The target is UPF0102 protein SAMN02745168_0660 from Eubacteriales.

Target sequence: MNKKLAGRWGEAQTAAWLRDRGWEILGANYRTRFGEVDLIASDGKFIAFVEVKLRKSAAFASAAEAVDRRKQARIRTCAELYLSVNDCSLQPRFDVAELYGEGPGTPCTIRYIEDAF

Starting nanobody, numbered sequentially along the chain: EVQLVESGGGVVQPGRSLRLSCAASGFSVSDGSMHWVRQAPGKGLEWIGNIFARGFTRYNPSLKSLVTISRDDSTNTLYLQMNSLRAEDTAIYYCARPEPGRLGLRDPKFFKYWGKGTLVTVSS

Folding the sequences together gives this model.
Amino acid sequence: MNKKLAGRWGEAQTAAWLRDRGWEILGANYRTRFGEVDLIASDGKFIAFVEVKLRKSAAFASAAEAVDRRKQARIRTCAELYLSVNDCSLQPRFDVAELYGEGPGTPCTIRYIEDAF
Amino acid sequence: EVQLVESGGGVVQPGRSLRLSCAASGFSVSDGSMHWVRQAPGKGLEWIGNIFARGFTRYNPSLKSLVTISRDDSTNTLYLQMNSLRAEDTAIYYCARPEPGRLGLRDPKFFKYWGKGTLVTVSS
């Protein structure tokens, strides 16, 4: 599976999942020289910077491959830049969406972790 | 022990400039977001702006052209430069920060650590 195509599929699934729950997608694939944020979303109270992780199944979900500290720092830096150039009064939050499935064209489930880091 | 101590307040004439300082101890000013907030007599708290850990700045749109926030990591000090001061800028000025790890908040309700404030009076 092409990792780039699988990643875009995972982001699309997560975006749809968030929209179904009343969130607005403010950005996708927000790239800076400091790193990238997969999704930026708002429910009117929070602005969430979301990392999307693809997993083949729960059986392969060895203990929460947490977003490592370097990735967390890059995501935080991207969020700082986003907030500095966009007038936003919402409370920032860093979330992780874990998608379990075999990829496009197959069912998936999402474990959504609010305030993950 | 986290401490924040503001200084540089006083009486200034309208049209003049003033730089306030906030000496921090117990943490590095570059570890997280640092904020300036003011409270005019009889008014609520007004957020002025912040400097993020990486040095990006953000300002209250109504004050953006009048203020600049900076810091000096070597002295662990936060600064607020105010220009073209007006009578309505008379206030107690505070430096503040949220809990570690809380990024980019503007609402002072979420700030955990506060200095005692420094009074700026703009009067002819």

All structures and binding outcomes here are computed predictions, not laboratory measurements.

Problem: In the binder, A53 of CDR2 grazes target E80, while L103 of CDR3 packs against target A79, E80, L83 and F94. How does A53R with L103K look for binding?

Solution: Very poor; predicted binding deteriorates sharply, and no reliable pose emerges. Burying a charge at 103 may be costly, but this design cannot separate the two substitutions. The starting nanobody remains the incumbent.

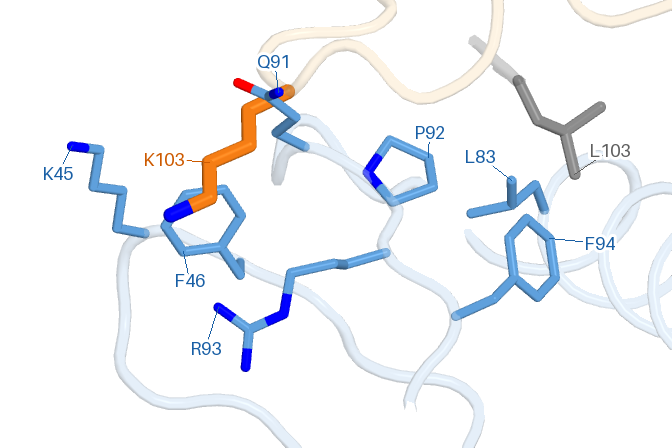
L103K is overlaid on the earlier pose near target L83, P92 and F94, with the old side chain gray, the new one orange and target residues blue. Each close-up shows one of several predicted models, with close polar atoms joined by dashes; the text counts only contacts that most of the models share.

Problem: Binder F52, in CDR2, rests on the target's helical residues E80, L83 and S84. Is the binder weaker or stronger with F52H?

Solution: Much weaker, by prediction, with no dependable placement on the target. Histidine is smaller and more polar, and probably covers this helix surface poorly.

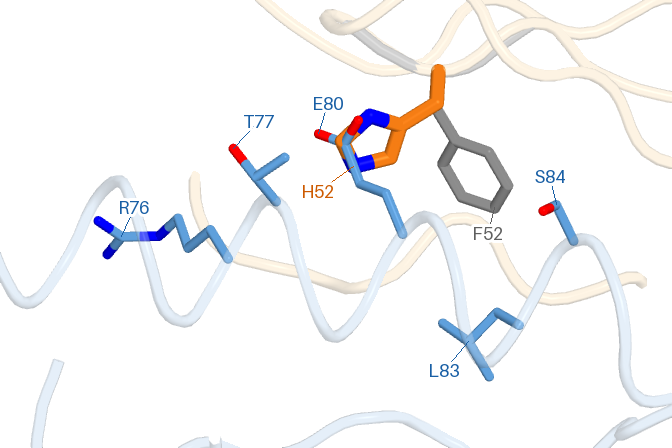
F52H is overlaid on the earlier pose beside target E80, L83 and S84.

Problem: Binder R54, in CDR2, hydrogen-bonds to target T77, lies against T77 and E80, and makes a backbone hydrogen bond to E80. Indicate whether R54A raises, lowers or preserves binding.

Solution: It raises predicted binding, and R54A joins the incumbent. Alanine keeps the backbone bond, and binder R106 gains a hydrogen bond to the target's C88 backbone. Holding the long arginine in place may have cost more than its contacts repaid.

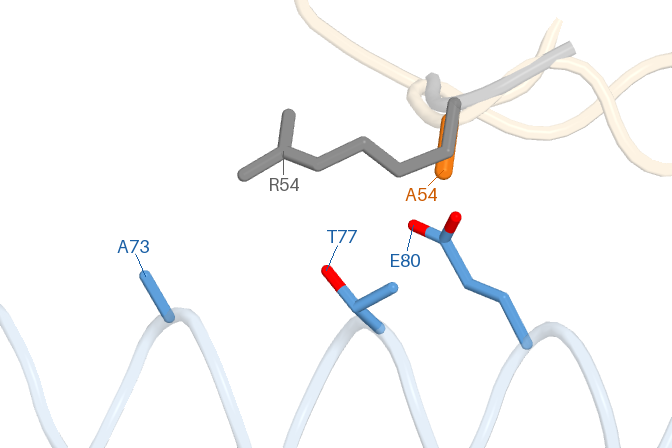
R54A is shown with target A73, T77 and E80.

Problem: Binder F56, in CDR2, nestles against target F34, E80 and L81. What is the likely effect of F56W?

Solution: A loss in predicted binding, so F56 stays. Tryptophan retains those neighbors and adds target T77 and S84. The contacts do not explain the loss, though the larger ring may fit less comfortably.

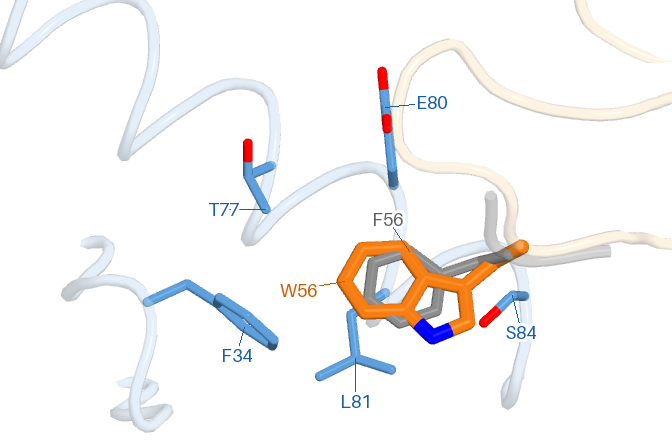
F56W is shown among target F34, T77, E80, L81 and S84.

Problem: With A54 in place, binder F52 still meets target E80, L83 and S84. How does F52H look in this background?

Solution: Very poor; modelled binding again falls steeply, without a credible pose. The apparent need for a nonpolar ring survives the nearby substitution.

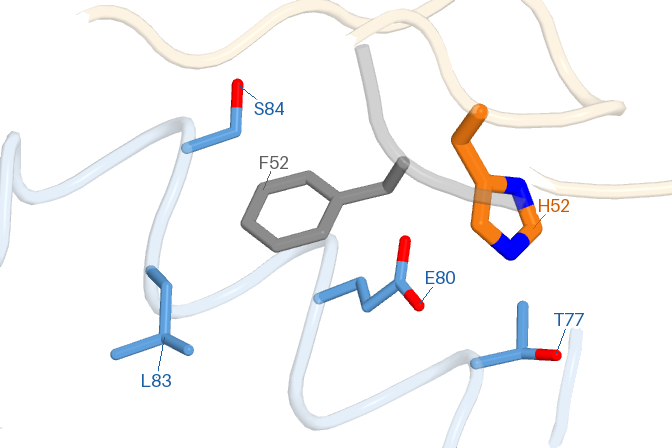
F52H appears beside target T77, E80, L83 and S84.

Problem: Binder F52 covers target E80, L83 and S84, and binder L103 contacts target A79, E80, L83, P92 and F94. Weaker or stronger: the design with F52P and L103D?

Solution: Far weaker in the prediction, which finds no convincing complex. Proline removes the aromatic ring and constrains the backbone, while aspartate brings negative charge to a largely nonpolar patch beside target E80. Either could be responsible.

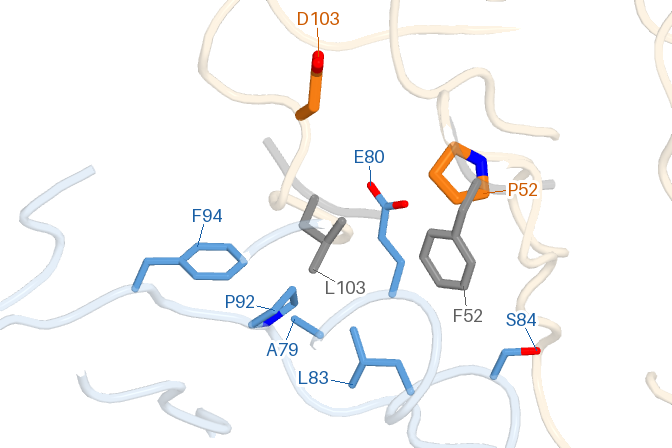
F52P and L103D are shown with target E80, L83, P92 and F94.

Problem: Binder F56 sits against target F34, E80 and L81. Does F56R raise, lower or preserve binding?

Solution: It greatly lowers predicted binding and leaves the pose uncertain. Although arginine could in principle pair with target E80, hydrophobic contact with F34 and L81 seems to matter more.

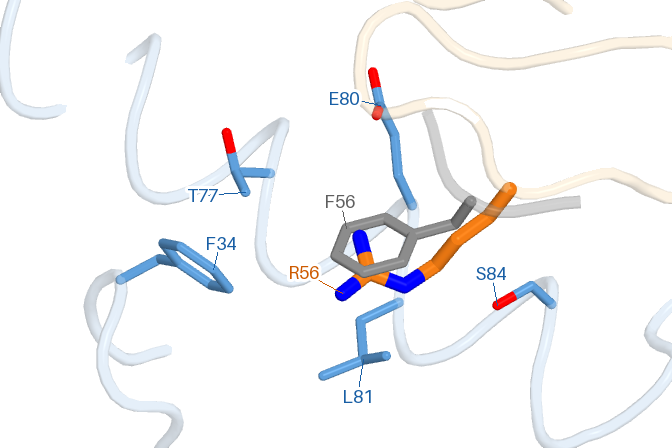
F56R appears near target F34, E80 and L81.

Problem: Binder F52 lies across target E80, L83 and S84. What is the likely effect of adding a hydroxyl through F52Y?

Solution: A loss in binding is expected. Tyrosine keeps only the contact with target E80, and binder R106 loses its bond to target C88. As with histidine, added polarity appears to suit this site poorly.

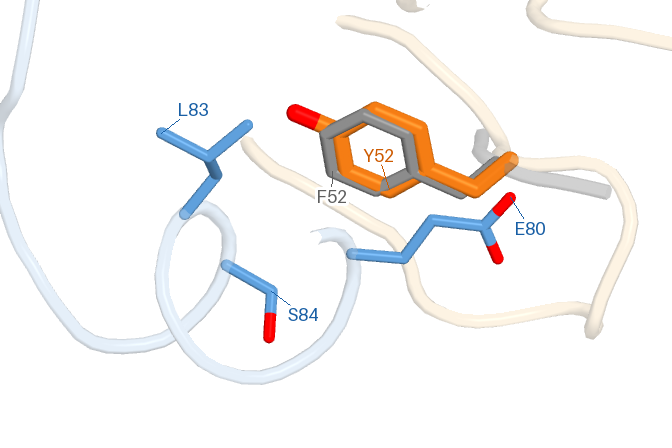
F52Y is shown with target E80, L83 and S84.

Problem: Binder R102, in CDR3, only brushes target Q91. How does R102N look for binding?

Solution: Unremarkable, with predicted binding about the same. Asparagine makes no lasting target contact, and there was probably little to lose. The incumbent keeps R102.

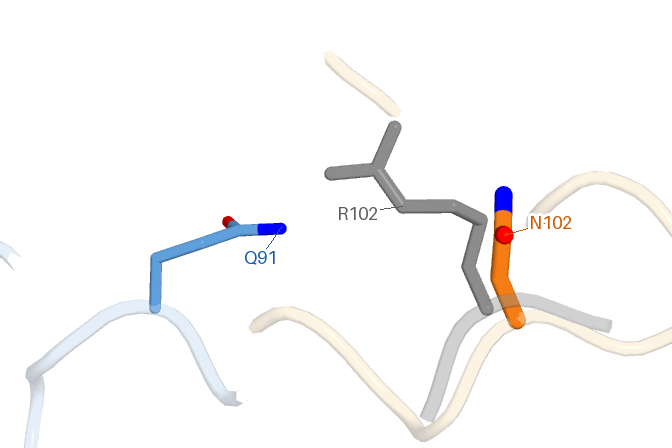
R102N appears beside target Q91.

Problem: Binder A53 makes only glancing contact with target E80. Is the binder weaker or stronger with A53K?

Solution: Neither, by prediction, so A53 stays. Lysine also just skims target E80, forming no salt bridge. Binder R106 loses its bond to target C88, which suggests that this bond is dispensable.

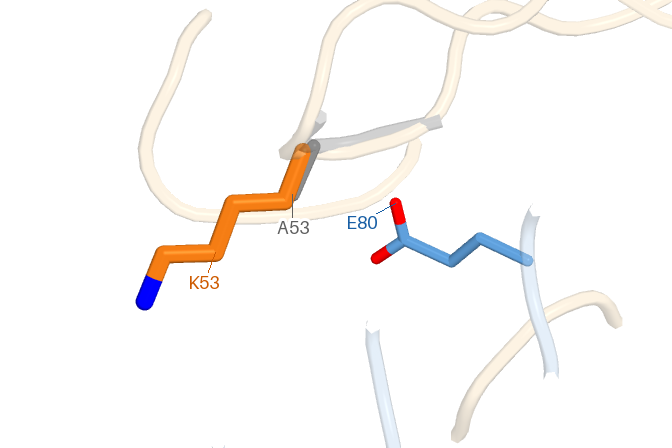
A53K is shown with target E80.

Problem: In the incumbent, R58 of CDR2 lightly touches target L83, S84 and C88. Indicate whether R58K raises, lowers or preserves binding.

Solution: It raises computed binding, and R58K is carried forward. Lysine packs against target S84 and hydrogen-bonds to the N86 backbone. Binder F56 gains contact with target T77, while binder R106 loses its bond to target C88. Lysine's compact charged tip may fit the end of the helix better than arginine's broad one.

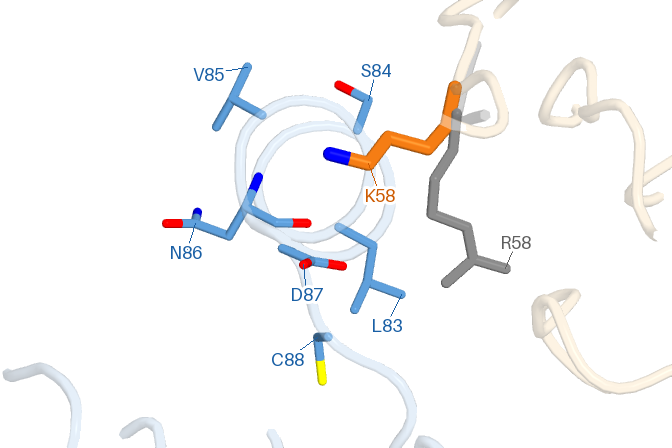
R58K is shown along target residues L83 through C88.

Problem: Binder L103 now rests on target E80, L83, P92 and F94. What is the likely effect of L103K alone?

Solution: A large loss in predicted binding. The packing gives way to a backbone hydrogen bond with target Q91, and binder G101 loses its backbone bond to target R76. This patch apparently favors a nonpolar side chain, which could also account for the earlier result with A53R.

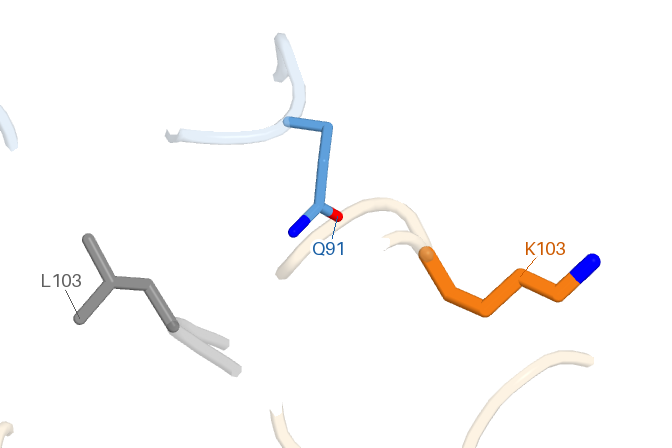
L103K appears near target Q91, with the earlier binder overlaid on the new pose.

Problem: Binder F111, in CDR3, has no persistent contact with the target. How does F111L look for binding?

Solution: Unremarkable; modelled binding is essentially unchanged. Leucine also stays clear of the target, presumably why the substitution matters little. The incumbent keeps F111.

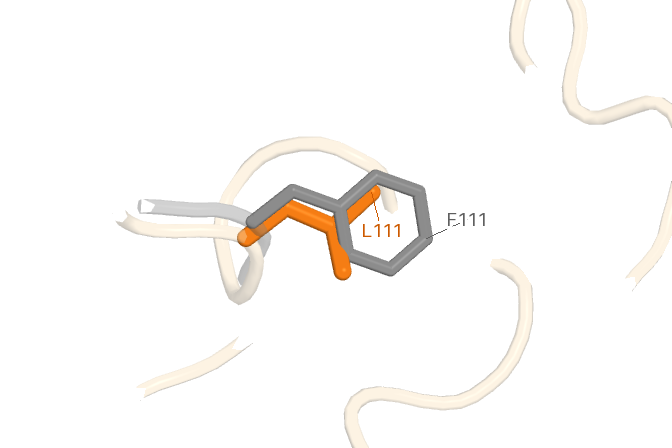
F111L is shown with no target residue close enough to draw.

Problem: Binder A54 makes a backbone hydrogen bond to target E80. Weaker or stronger: the design with A54N?

Solution: It is predicted to be much weaker. Asparagine merely grazes target E80, L81 and S84, and binder F56 loses its packing against target F34, T77 and E80. Binder L103 and L105 gain contacts with target A79 and S89, respectively, without compensating. Since the larger arginine allowed the backbone bond, altered loop geometry is a likelier cause than size alone.

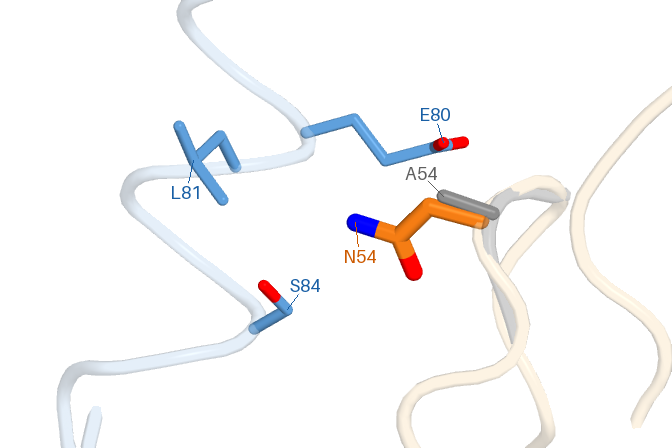
A54N appears near target E80, L81 and S84, with the earlier binder overlaid on the new pose.

Problem: Binder A53 still scarcely reaches target E80. Does A53Y raise, lower or preserve binding?

Solution: It sharply lowers predicted binding, even though tyrosine packs against target E80 and forms a backbone hydrogen bond to it. These contacts leave the loss unexplained. Perhaps a rigid ring is harder to accommodate than alanine or flexible lysine.

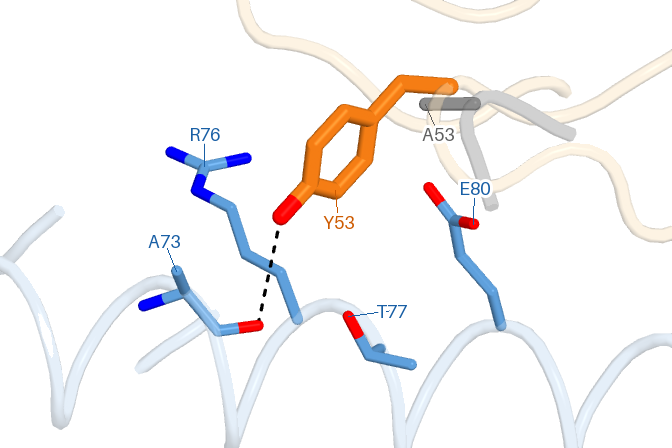
A53Y is shown with target A73, R76, T77 and E80.

Problem: Binder K58 touches target S84 and bonds to the N86 backbone, while binder L103 meets target E80, L83, P92 and F94. What is the likely effect of K58I with L103V?

Solution: A large loss in binding is expected, and no trustworthy pose results. Isoleucine lacks lysine's hydrogen-bonding tip and valine has less reach than leucine, but their separate effects are unknown.

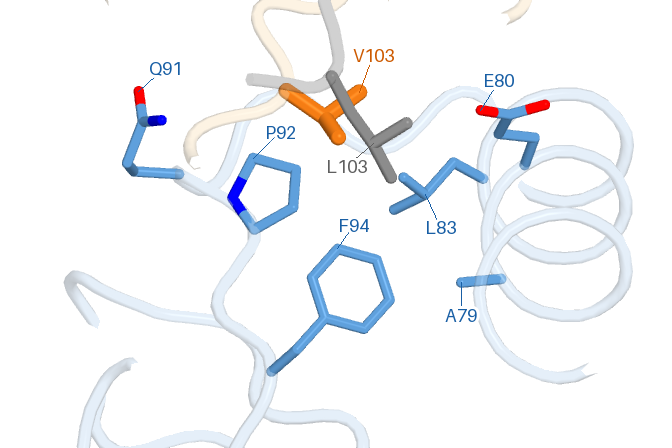
L103V is shown among target E80, L83, P92 and F94.

Problem: In CDR3, binder L105 lies against target Q91 and P92, and binder R106 forms a salt bridge with target D87. How does L105N with R106G look for binding?

Solution: Promising: predicted binding improves, and both substitutions enter the incumbent. N105 packs against target L83 and P92 and hydrogen-bonds to the C88 and L90 backbone, while G106 has no stable contact. Binder K58 gains packing against target L83 and bonds to the L83 and C88 backbone. These bonds plausibly outweigh the lost salt bridge, perhaps helped by glycine's flexibility, but neither substitution can be credited alone.

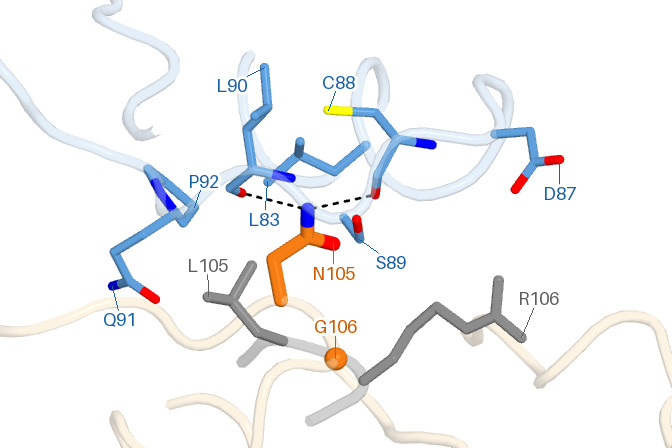
L105N and R106G appear with target L83 and residues D87 through P92.

The best design overall carries R54A, R58K, L105N and R106G. It is predicted to bind far better than the starting nanobody, with a confidently modelled interface.

Final sequence: EVQLVESGGGVVQPGRSLRLSCAASGFSVSDGSMHWVRQAPGKGLEWIGNIFAAGFTKYNPSLKSLVTISRDDSTNTLYLQMNSLRAEDTAIYYCARPEPGRLGNGDPKFFKYWGKGTLVTVSS

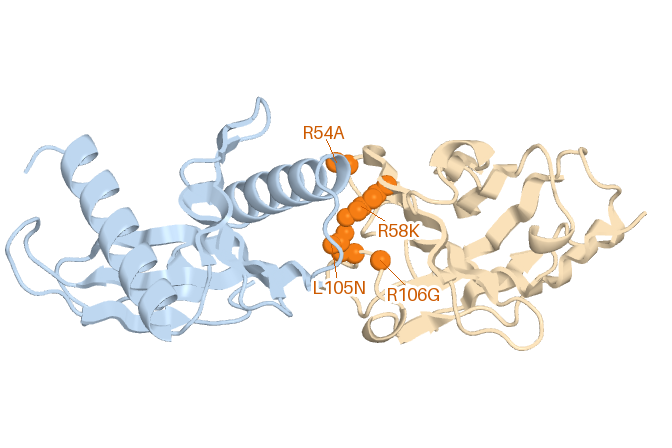
The final complex shows the target in pale blue and the binder in pale orange, with substituted side chains as orange spheres.

The predictions favor a binder with three hydrophobic anchors: F52 against target E80, L83 and S84, F56 against target F34 and L81, and L103 against target P92 and F94. Alanine suits binder positions 53 and 54, where the backbone bonds to target E80. Lysine at 58 and asparagine at 105, the latter tested only with glycine at 106, supply hydrogen bonds to the target backbone at the helix end and in the following loop.

The predictions disfavor charged or more polar replacements at the anchors, tryptophan at 56, tyrosine at 53 and asparagine at 54. The substitutions tried at 102 and 111 make little difference, although binder R102 pairs with target D115 in the final model. Well-fitted side chains and bonds to the target backbone appear to matter more than simply adding contacts.